Engineer: The target is the THAP4-like heme-binding beta-barrel domain-containing protein from Echinacea, or possibly one domain of it: MSAPLHEAVKQLSWLLGTWESETAKGFFPTIKPFEYKETLEFTHVGQPLLNFSFSSFTPDNVPKHRDSGFLRVNIGTNHVAFVSAQNVGIVEIEEGDVNGTELQLESNGILHSSFASLPHTTKIARAFKLIDESTLEQTVSMATTTTPELKPHLSVRYKKV

The starting minibinder is: SDEARQELIAAILFLLGFMFAGSEAAEEITEEDVEAMTPEERRELLAILQAGDDEGLRRFWEAWKRRQQ

In silico complex, binder last:
């Protein structure tokens, strides 16, 4: 039996469930666009937050990137914090607002473990948008020490499963 | 140019982190290693990463490490 959805996260209820990519494309300067696969899962236990788990795969289903954490709501507001830990040794917090079925977030802190060998990400911006009842889009933009302007790097369309 | 070099390094690091997360080579390669590569080595590495070639990455990294001794 699942707990009832907390009032504060009803404004995020459109994210709940499991989403599998229909198209997932990556972009970076000087490289050809590339394809991947991704599954998102958003769940709750009645607290004023959602749990999330993002899993990326090669097109032939080899698991790669993992990102897990919590999507927290400042109770009484539409302000949201995305609290994330990635399997590449990065933790980060993004914040922003939910409006209708759109959520826009920008990083306000990024840390790397001392032995994380990869990248010097300095800023992340993320958007989720529900297109219709069963179709979700996510975009991710990144800046790094060597490419300091935010540029789109990931664009994914998902279907609800 | 320095801008082109930096963009190539950034692309390599992005692909290593995102599309090769969990591979032993990707766990070992550092930004400093990529900075120490020649332009030809960086282009070869990028081509391997763009092809999604896990075995090619392993071979490239082993060969590069041997040259650094």
């Amino acid at each position: 039996m699942s707990a009832p959805l907390h009032e504060a996260v009803k404004q995020l209820s459109w994210l709940l469930g499991t989403w599998e990519s229909e198209t997932a494309k990556g972009f970076f300067p000087t490289i050809k666009p590339f394809e991947y696969k991704e599954t998102l899962e958003f769940t709750h236990v009645g607290q004023p937050l959602l749990n999330f788990s993002f899993s990326s795969f090669t097109p032939d289903n080899v698991p790669k990137h993992r990102d897990s954490g919590f999507l927290r709501v400042n109770i009484g507001t539409n302000h949201v914090a995305f609290v994330s830990a990635q399997n590449v040794g990065i933790v980060e917090i993004e914040e922003g607002d939910v409006n209708g079925t759109e959520l826009q977030l920008e990083s306000n802190g990024i840390l790397h473990s001392s032995f994380a060998s990869l990248p010097h990400t300095t800023k992340i911006a993320r958007a989720f948008k529900l297109i219709d009842e069963s179709t979700l889009e996510q975009t991710v933009s990144m800046a790094t020490t060597t490419t300091p302007e935010l540029k789109p790097h990931l664009s994914v369309r998902y279907k609800k499963v | 140019s320095d801008e082109a070099r930096q963009e190539l390094i950034a692309a390599i690091l992005f692909l290593l982190g995102f599309m090769f997360a969990g591979s032993e080579a990707a766990e070992e390669i550092t930004e400093e290693d990529v900075e120490a590569m020649t332009p030809e080595e960086r282009r070869e590495l990028l081509a391997i990463l763009q092809a999604g070639d896990d075995e090619g990455l392993r071979r490239f990294w082993e060969a590069w490490k041997r040259r650094q001794q």

Analyst: The structures are computed, so every effect on binding is a prediction rather than a measurement.

Engineer: Is binding preserved, improved or reduced following p.Gln6Asn, p.Phe18Thr and p.Ile29Pro in the binder?

Analyst: Predicted binding is reduced, so the starting design remains the baseline. In its first helix, Gln6 only grazes the target, while Phe18 rests against target Phe34, Tyr36, His65 and Leu154. Loop residue Ile29 makes a backbone hydrogen bond to target Ser117. The variant has no reliable pose. Threonine may be too small to replace the ring, though proline could also disturb the loop.

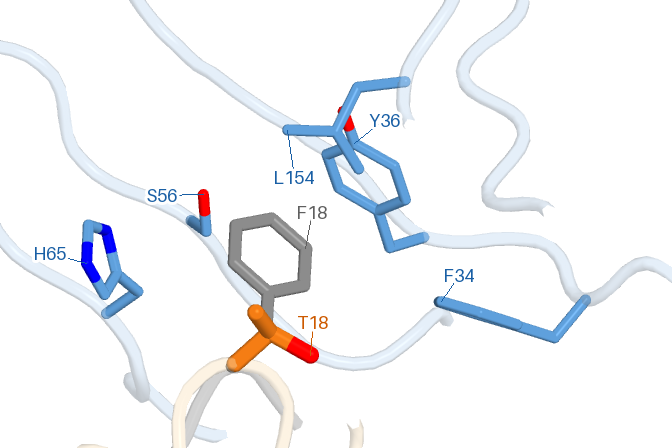
The p.Phe18Thr change overlaid on the baseline pose near target Phe34, Tyr36, His65 and Leu154, with the old side chain gray, the new one orange and target residues blue. Here and below, any dashes link polar atoms that lie close in one sampled model; a bond that most other predictions lack is treated as absent in the text.

Engineer: Suppose p.Gln50Phe and p.Asp54Pro are introduced. What happens?

Analyst: Binding is expected to weaken sharply. Gln50, in the fourth helix, lies against target Ile31, and Asp54, in the fifth, forms a salt bridge with target Lys64. Proline cannot supply that charge and phenylalanine adds bulk, but the variant's placement is too uncertain to assign blame.

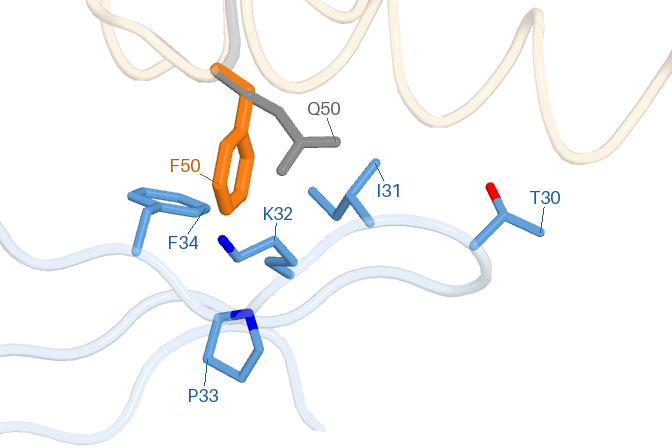
The p.Gln50Phe change overlaid on the baseline pose near target Ile31, Lys32 and Phe34.

Engineer: Does binding rise after p.Glu7Ile, p.Gly17Met and p.Phe18Leu?

Analyst: No, it is predicted to fall, with no dependable pose. Along the first helix, Glu7 meets target Thr30, and Gly17 skims target His65, Val88 and Leu118. Methionine might crowd that spot, or leucine might fit the aromatic surroundings of Phe18 poorly.

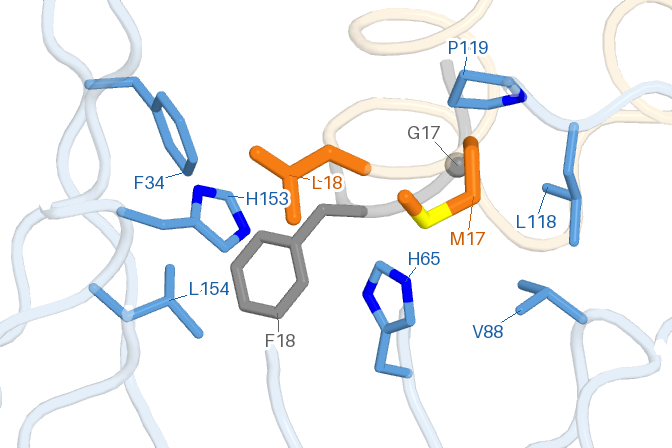
The p.Phe18Leu and p.Gly17Met changes near target Phe34, His65, Val88 and Leu118.

Engineer: Is the p.Ala11Arg variant worth pursuing?

Analyst: No, its modelled binding is far worse. Ala11, in the first helix, tucks against target Phe28. A long, charged side chain probably cannot fit where that methyl group sits, and no convincing complex emerges.

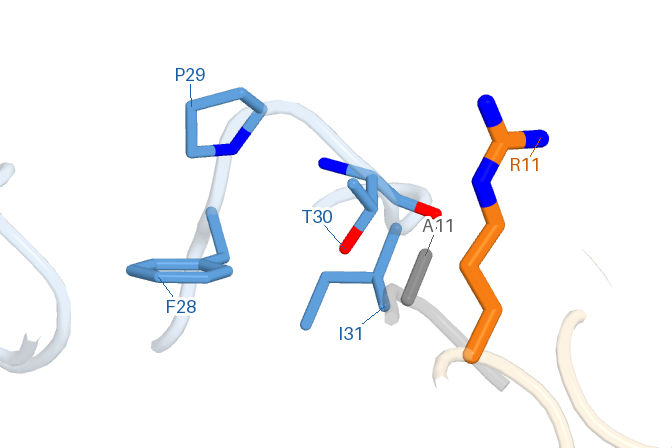
The p.Ala11Arg change near target Phe28, Thr30 and Ile31.

Engineer: Is p.Leu46Ala tolerated without loss of affinity?

Analyst: Yes, and predicted affinity even improves, making this the baseline. Leu46, in the fourth helix, presses on target Ile31, which alanine scarcely reaches. Binder Glu7 gains a salt bridge to target Lys151, and binder Leu8 gains packing and a backbone hydrogen bond with target Thr30. Some first-helix contacts with target Phe28, Ile31 and His153 disappear. The smaller side chain may let that helix settle differently.

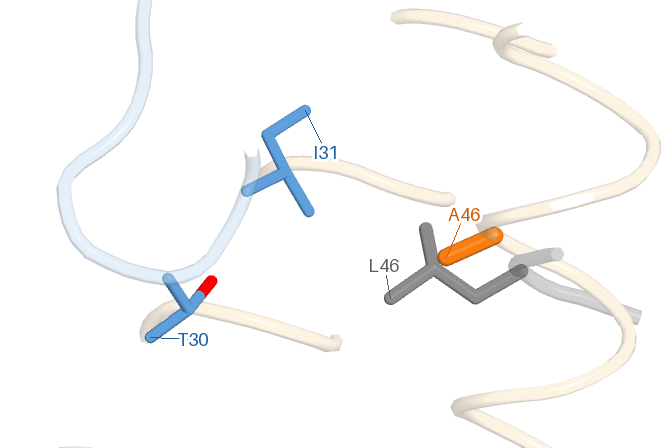
The p.Leu46Ala change near target Thr30 and Ile31.

Engineer: Does p.Ala10Asn preserve, improve or reduce binding?

Analyst: It greatly reduces predicted binding. Ala10, in the first helix, sits against target Thr147. Asparagine could in principle hydrogen-bond to a threonine, but this variant finds no settled position, and the contacts don't explain why.

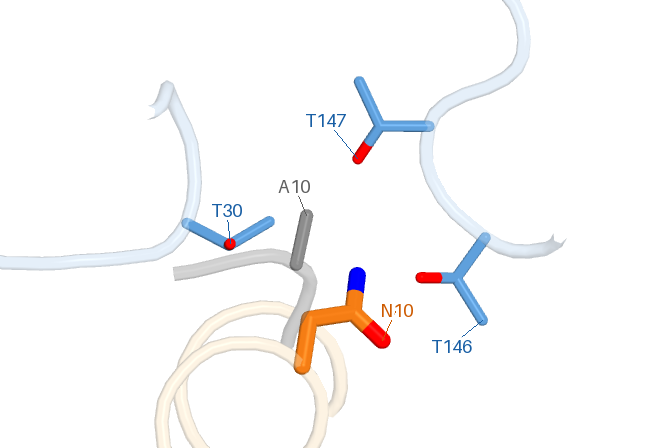
The p.Ala10Asn change near target Thr146 and Thr147.

Engineer: Suppose the binder carries p.Phe20Met. What happens?

Analyst: Modelled binding weakens severely, leaving no trustworthy pose. Phe20, in the first helix, only brushes target Lys64, so its contacts don't account for this. The ring might support the binder's own fold.

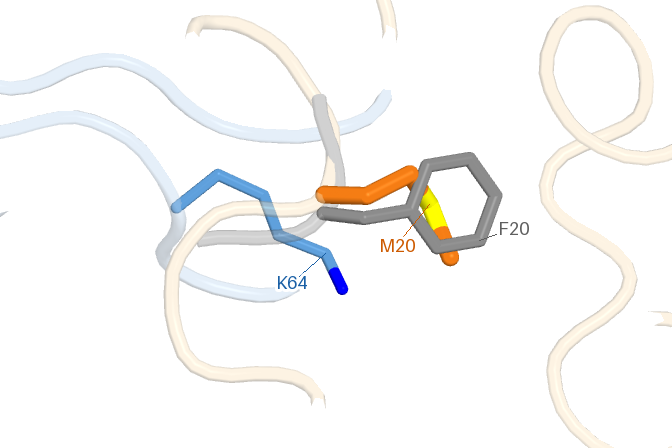
The p.Phe20Met change overlaid on the baseline pose beside target Lys64.

Engineer: Does binding rise with p.Glu7Lys, p.Leu16Glu and p.Glu31Ile?

Analyst: No, the prediction falls steeply, and the pose becomes uncertain. Binder Glu7 lies against target Pro29, Thr30 and Thr147 and pairs with target Lys151, which lysine would repel. The Leu16 change puts a charge against hydrophobic target Leu118. Either could hurt, while Glu31, in the third helix, hardly reaches the target.

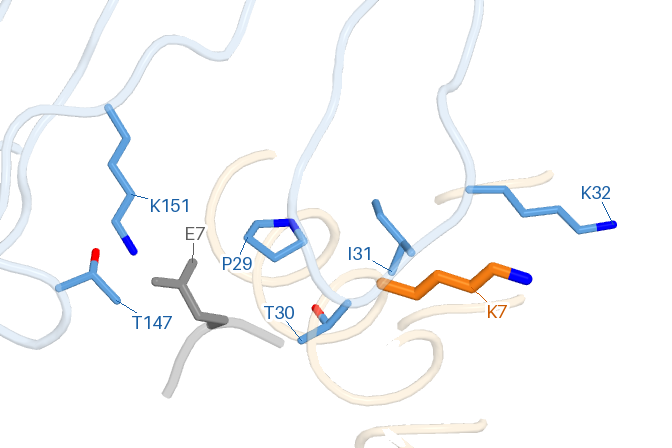
The p.Glu7Lys change overlaid on the baseline pose near target Pro29, Thr30, Thr147 and Lys151.

Engineer: Is a variant with p.Leu8Lys, p.Leu13Arg and p.Met19Gln worth pursuing?

Analyst: No, it is predicted to bind far worse and has no reliable placement. In the first helix, Leu8 contacts target Thr30, Leu13 meets target Leu118, and Met19 lies on target Phe34, Tyr36 and Thr58. Making them all polar or charged plausibly spoils the hydrophobic packing.

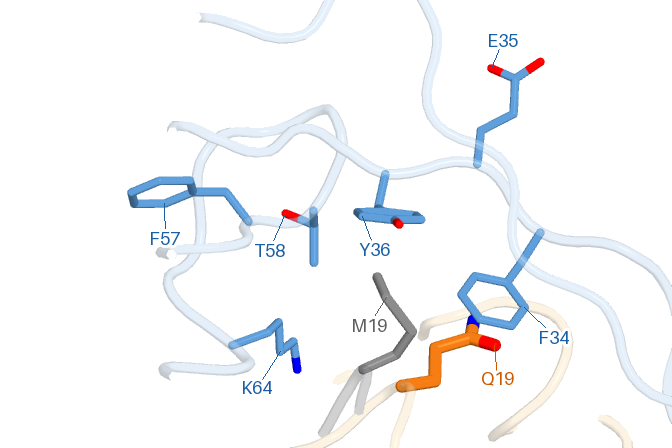
The p.Met19Gln change near target Phe34, Tyr36 and Thr58.

Engineer: Are p.Ala10Asn and p.Ala25Val tolerated together?

Analyst: Yes, computed affinity improves, and both enter the baseline. Where Ala10 simply touches target Thr147, Asn10 hydrogen-bonds to target Thr144 and Thr147 and packs against the former, a good match of amide and hydroxyls. Binder Met19 loses target Thr58. Position 25, in the second helix, has no steady target contact before or after. Since Asn10 alone fares badly, valine seems to help indirectly, perhaps through the binder's internal packing.

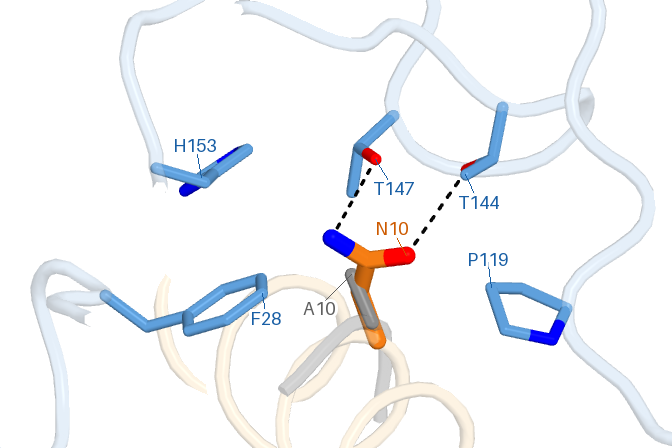
The p.Ala10Asn change near target Thr144 and Thr147.

Engineer: Is binding preserved, improved or reduced following p.Ala11Val, p.Gly17Leu and p.Glu31Val?

Analyst: Reduced, in the prediction. Val11 keeps alanine's contacts with target Phe28 and Ile31, Leu17 packs against target Val88 and Leu118, which glycine only skims, and Val31 stays peripheral. Binder Leu13 shifts from target Pro119 to His120, while the Glu7 salt bridge and Leu8 backbone hydrogen bond disappear. The added bulk may displace the first helix, costing more than the new packing gains.

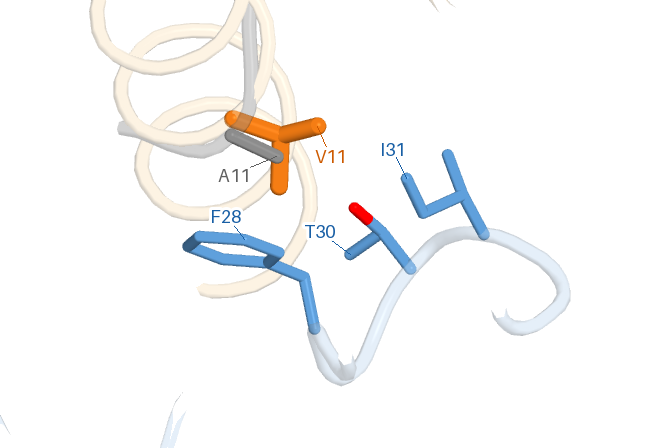
The p.Ala11Val change near target Phe28, Thr30 and Ile31.

Engineer: Suppose this step brings p.Asn10Ala, p.Ala21Pro and p.Gln50Arg. What happens?

Analyst: Binding is expected to weaken greatly, and no clear pose remains. Alanine cannot make Asn10's hydrogen bonds. Proline constrains the loop where Ala21 meets target Lys64. Arginine replaces Gln50, which rests on target Ile31 and hydrogen-bonds to the backbone of target Lys32. Any of these could contribute.

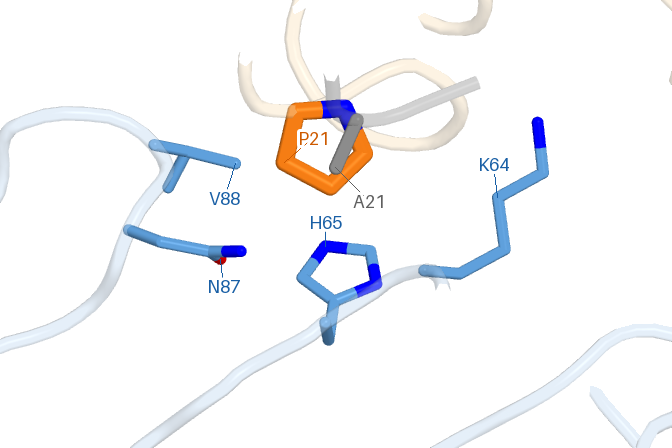
The p.Ala21Pro change near target Lys64 and His65.

Engineer: Does binding rise after p.Ala4Glu and p.Phe20Met?

Analyst: No, predicted binding drops sharply, without a dependable pose. Ala4, early in the first helix, just grazes target Thr30, as Phe20 does target Lys64. Such faint contacts explain little, though the result echoes p.Phe20Met alone.

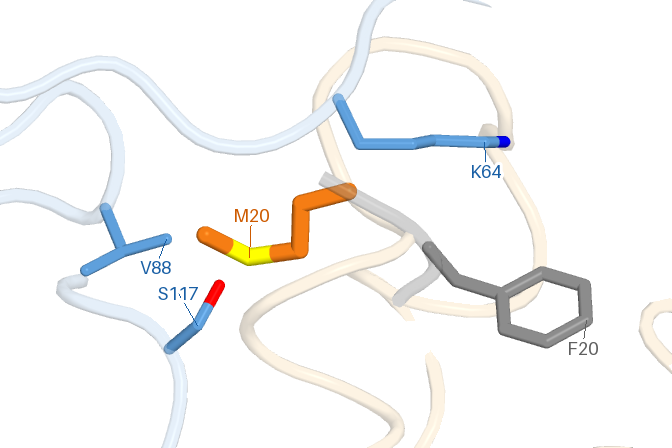
The p.Phe20Met change overlaid on the baseline pose near target Lys64, Val88 and Ser117.

Engineer: Is the combination of p.Leu8Met, p.Leu13Glu and p.Phe18Ile worth pursuing?

Analyst: No, modelled binding is far worse and the placement doubtful. Binder Leu8 contacts target Thr30, Leu13 rests on target Pro119, and Phe18 nestles among target Tyr36, Ser56, His65 and Leu154. Methionine is a mild substitution, so the charge beside proline or the missing ring seems the likelier cause.

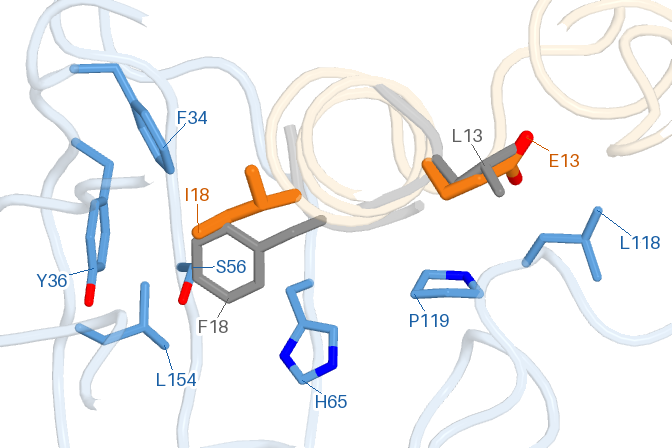
The p.Phe18Ile and p.Leu13Glu changes overlaid on the baseline pose near target Tyr36, His65, Pro119 and Leu154.

Engineer: Are p.Ala4Glu, p.Phe20Met and p.Val34Leu tolerated without loss of affinity?

Analyst: Yes, predicted affinity improves, and all three join the baseline. Glu4 and Met20 still only brush target Thr30 and Lys64, and binder position 34, in the third helix, has no steady target contact with either side chain. Binder Asn10 gains a hydrogen bond to target His120, Leu13 moves from target Pro119 onto that histidine, and Ala21 reaches target His65. The Glu7 salt bridge is lost. The same pair fares badly without Leu34, so leucine makes the difference here, possibly by compensating for Met20 within the fold.

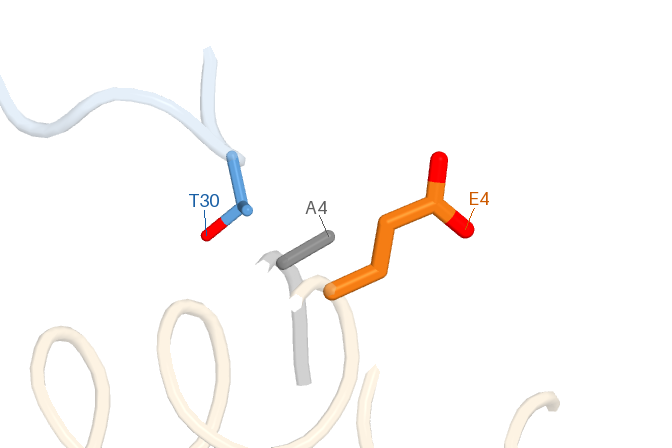
The p.Ala4Glu change beside target Thr30.

Engineer: Do p.Phe14Lys and p.Gly52Asp preserve, improve or reduce binding?

Analyst: They reduce it greatly in the prediction, leaving the pose unresolved. Phe14, in the first helix, sits among target Phe28, Phe34, Met142 and Leu154, an unwelcoming place for a charge. Loop residue Gly52 makes a backbone hydrogen bond to target Lys64, which may depend on glycine's flexibility.

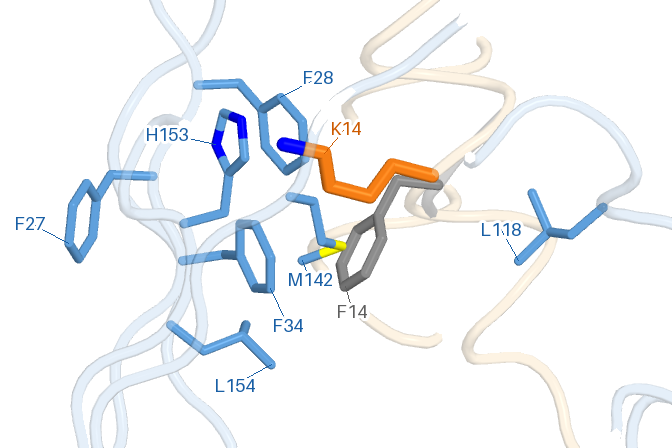
The p.Phe14Lys change overlaid on the baseline pose near target Phe28, Phe34, Met142 and Leu154.

Engineer: Suppose p.Phe14Tyr and p.Met19Asp are introduced. What happens?

Analyst: Predicted binding weakens severely, with no convincing complex. Tyrosine brings a hydroxyl into Phe14's hydrophobic surroundings. Met19 lies on target Phe34 and makes a backbone hydrogen bond to target Lys64, and aspartate is short and charged. Either change might undermine the nonpolar packing.

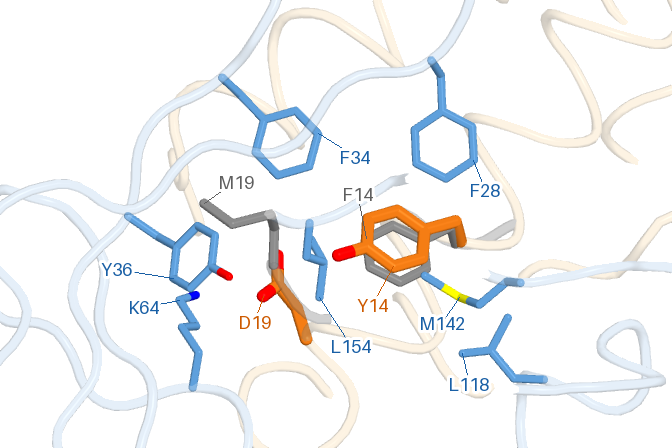
The p.Phe14Tyr and p.Met19Asp changes overlaid on the baseline pose near target Phe28, Phe34, Lys64 and Met142.

Engineer: Does binding rise after p.Leu15Ile and p.Ala51Pro?

Analyst: No, it is predicted to fall steeply, with no secure placement. Leu15, in the first helix, leans on target Phe34, and isoleucine's branching may alter that fit. Ala51 hardly touches target Thr58, but proline could distort the fourth helix between Gln50 and Gly52, which both contact the target.

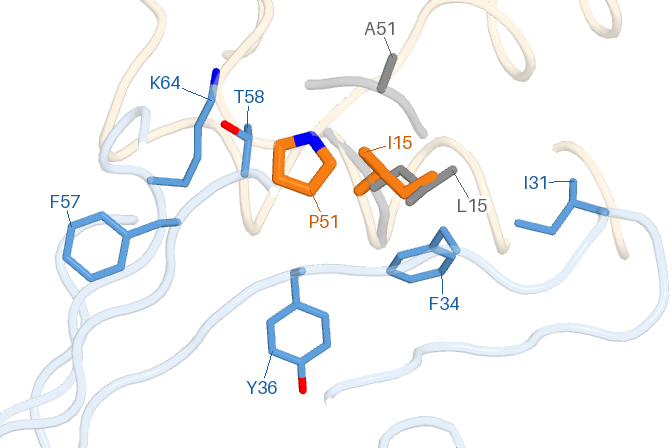
The p.Leu15Ile and p.Ala51Pro changes overlaid on the baseline pose near target Phe34, Thr58 and Lys64.

Engineer: Which design is best overall?

Analyst: The one carrying p.Ala4Glu, p.Ala10Asn, p.Phe20Met, p.Ala25Val, p.Val34Leu and p.Leu46Ala. Its predicted binding is far better than the starting design's, and its interface is modelled with confidence. Its sequence is: SDEERQELINAILFLLGFMMAGSEVAEEITEEDLEAMTPEERRELAAILQAGDDEGLRRFWEAWKRRQQ

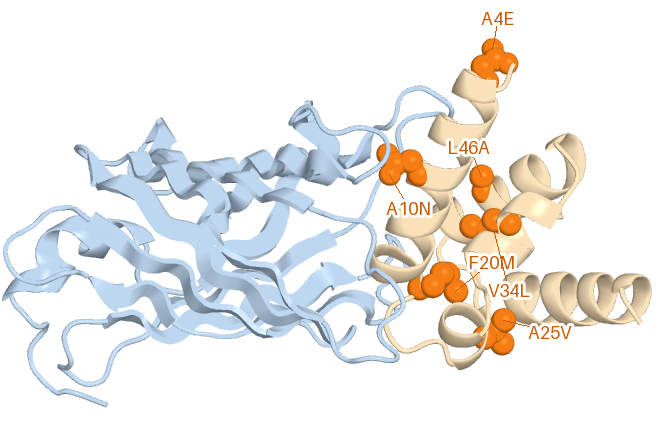
The whole final complex, with the target pale blue, the binder pale orange and side chains that differ from the start as orange spheres.

Engineer: What does this target want from a binder?

Analyst: The predictions favor a helix with a hydrophobic face. Binder Phe14 sits among target Phe28, Phe34, Met142 and Leu154, with Phe18 against target Tyr36, Ser56, His65 and Leu154. Binder Leu15 and Met19 cover target Phe34, Leu13 meets target His120, and a small Ala11 fits against target Phe28 and Ile31.

Polar contacts surround that face. Binder Asn10 hydrogen-bonds to target His120 and Thr144, Leu8's backbone to target Thr30, and Gln50 to the backbone of target Lys32. Target Lys64 engages Asp54 and the backbones of Met19 and Gly52. The predictions also favor a small side chain at binder position 46, Asn10 accompanied by Val25, and Met20 accompanied by Leu34.

They disfavor bulk at position 11, charges on the hydrophobic face, replacing Phe14 or Phe18, and prolines near contact sites, although most of that evidence comes from combined changes whose individual effects remain uncertain.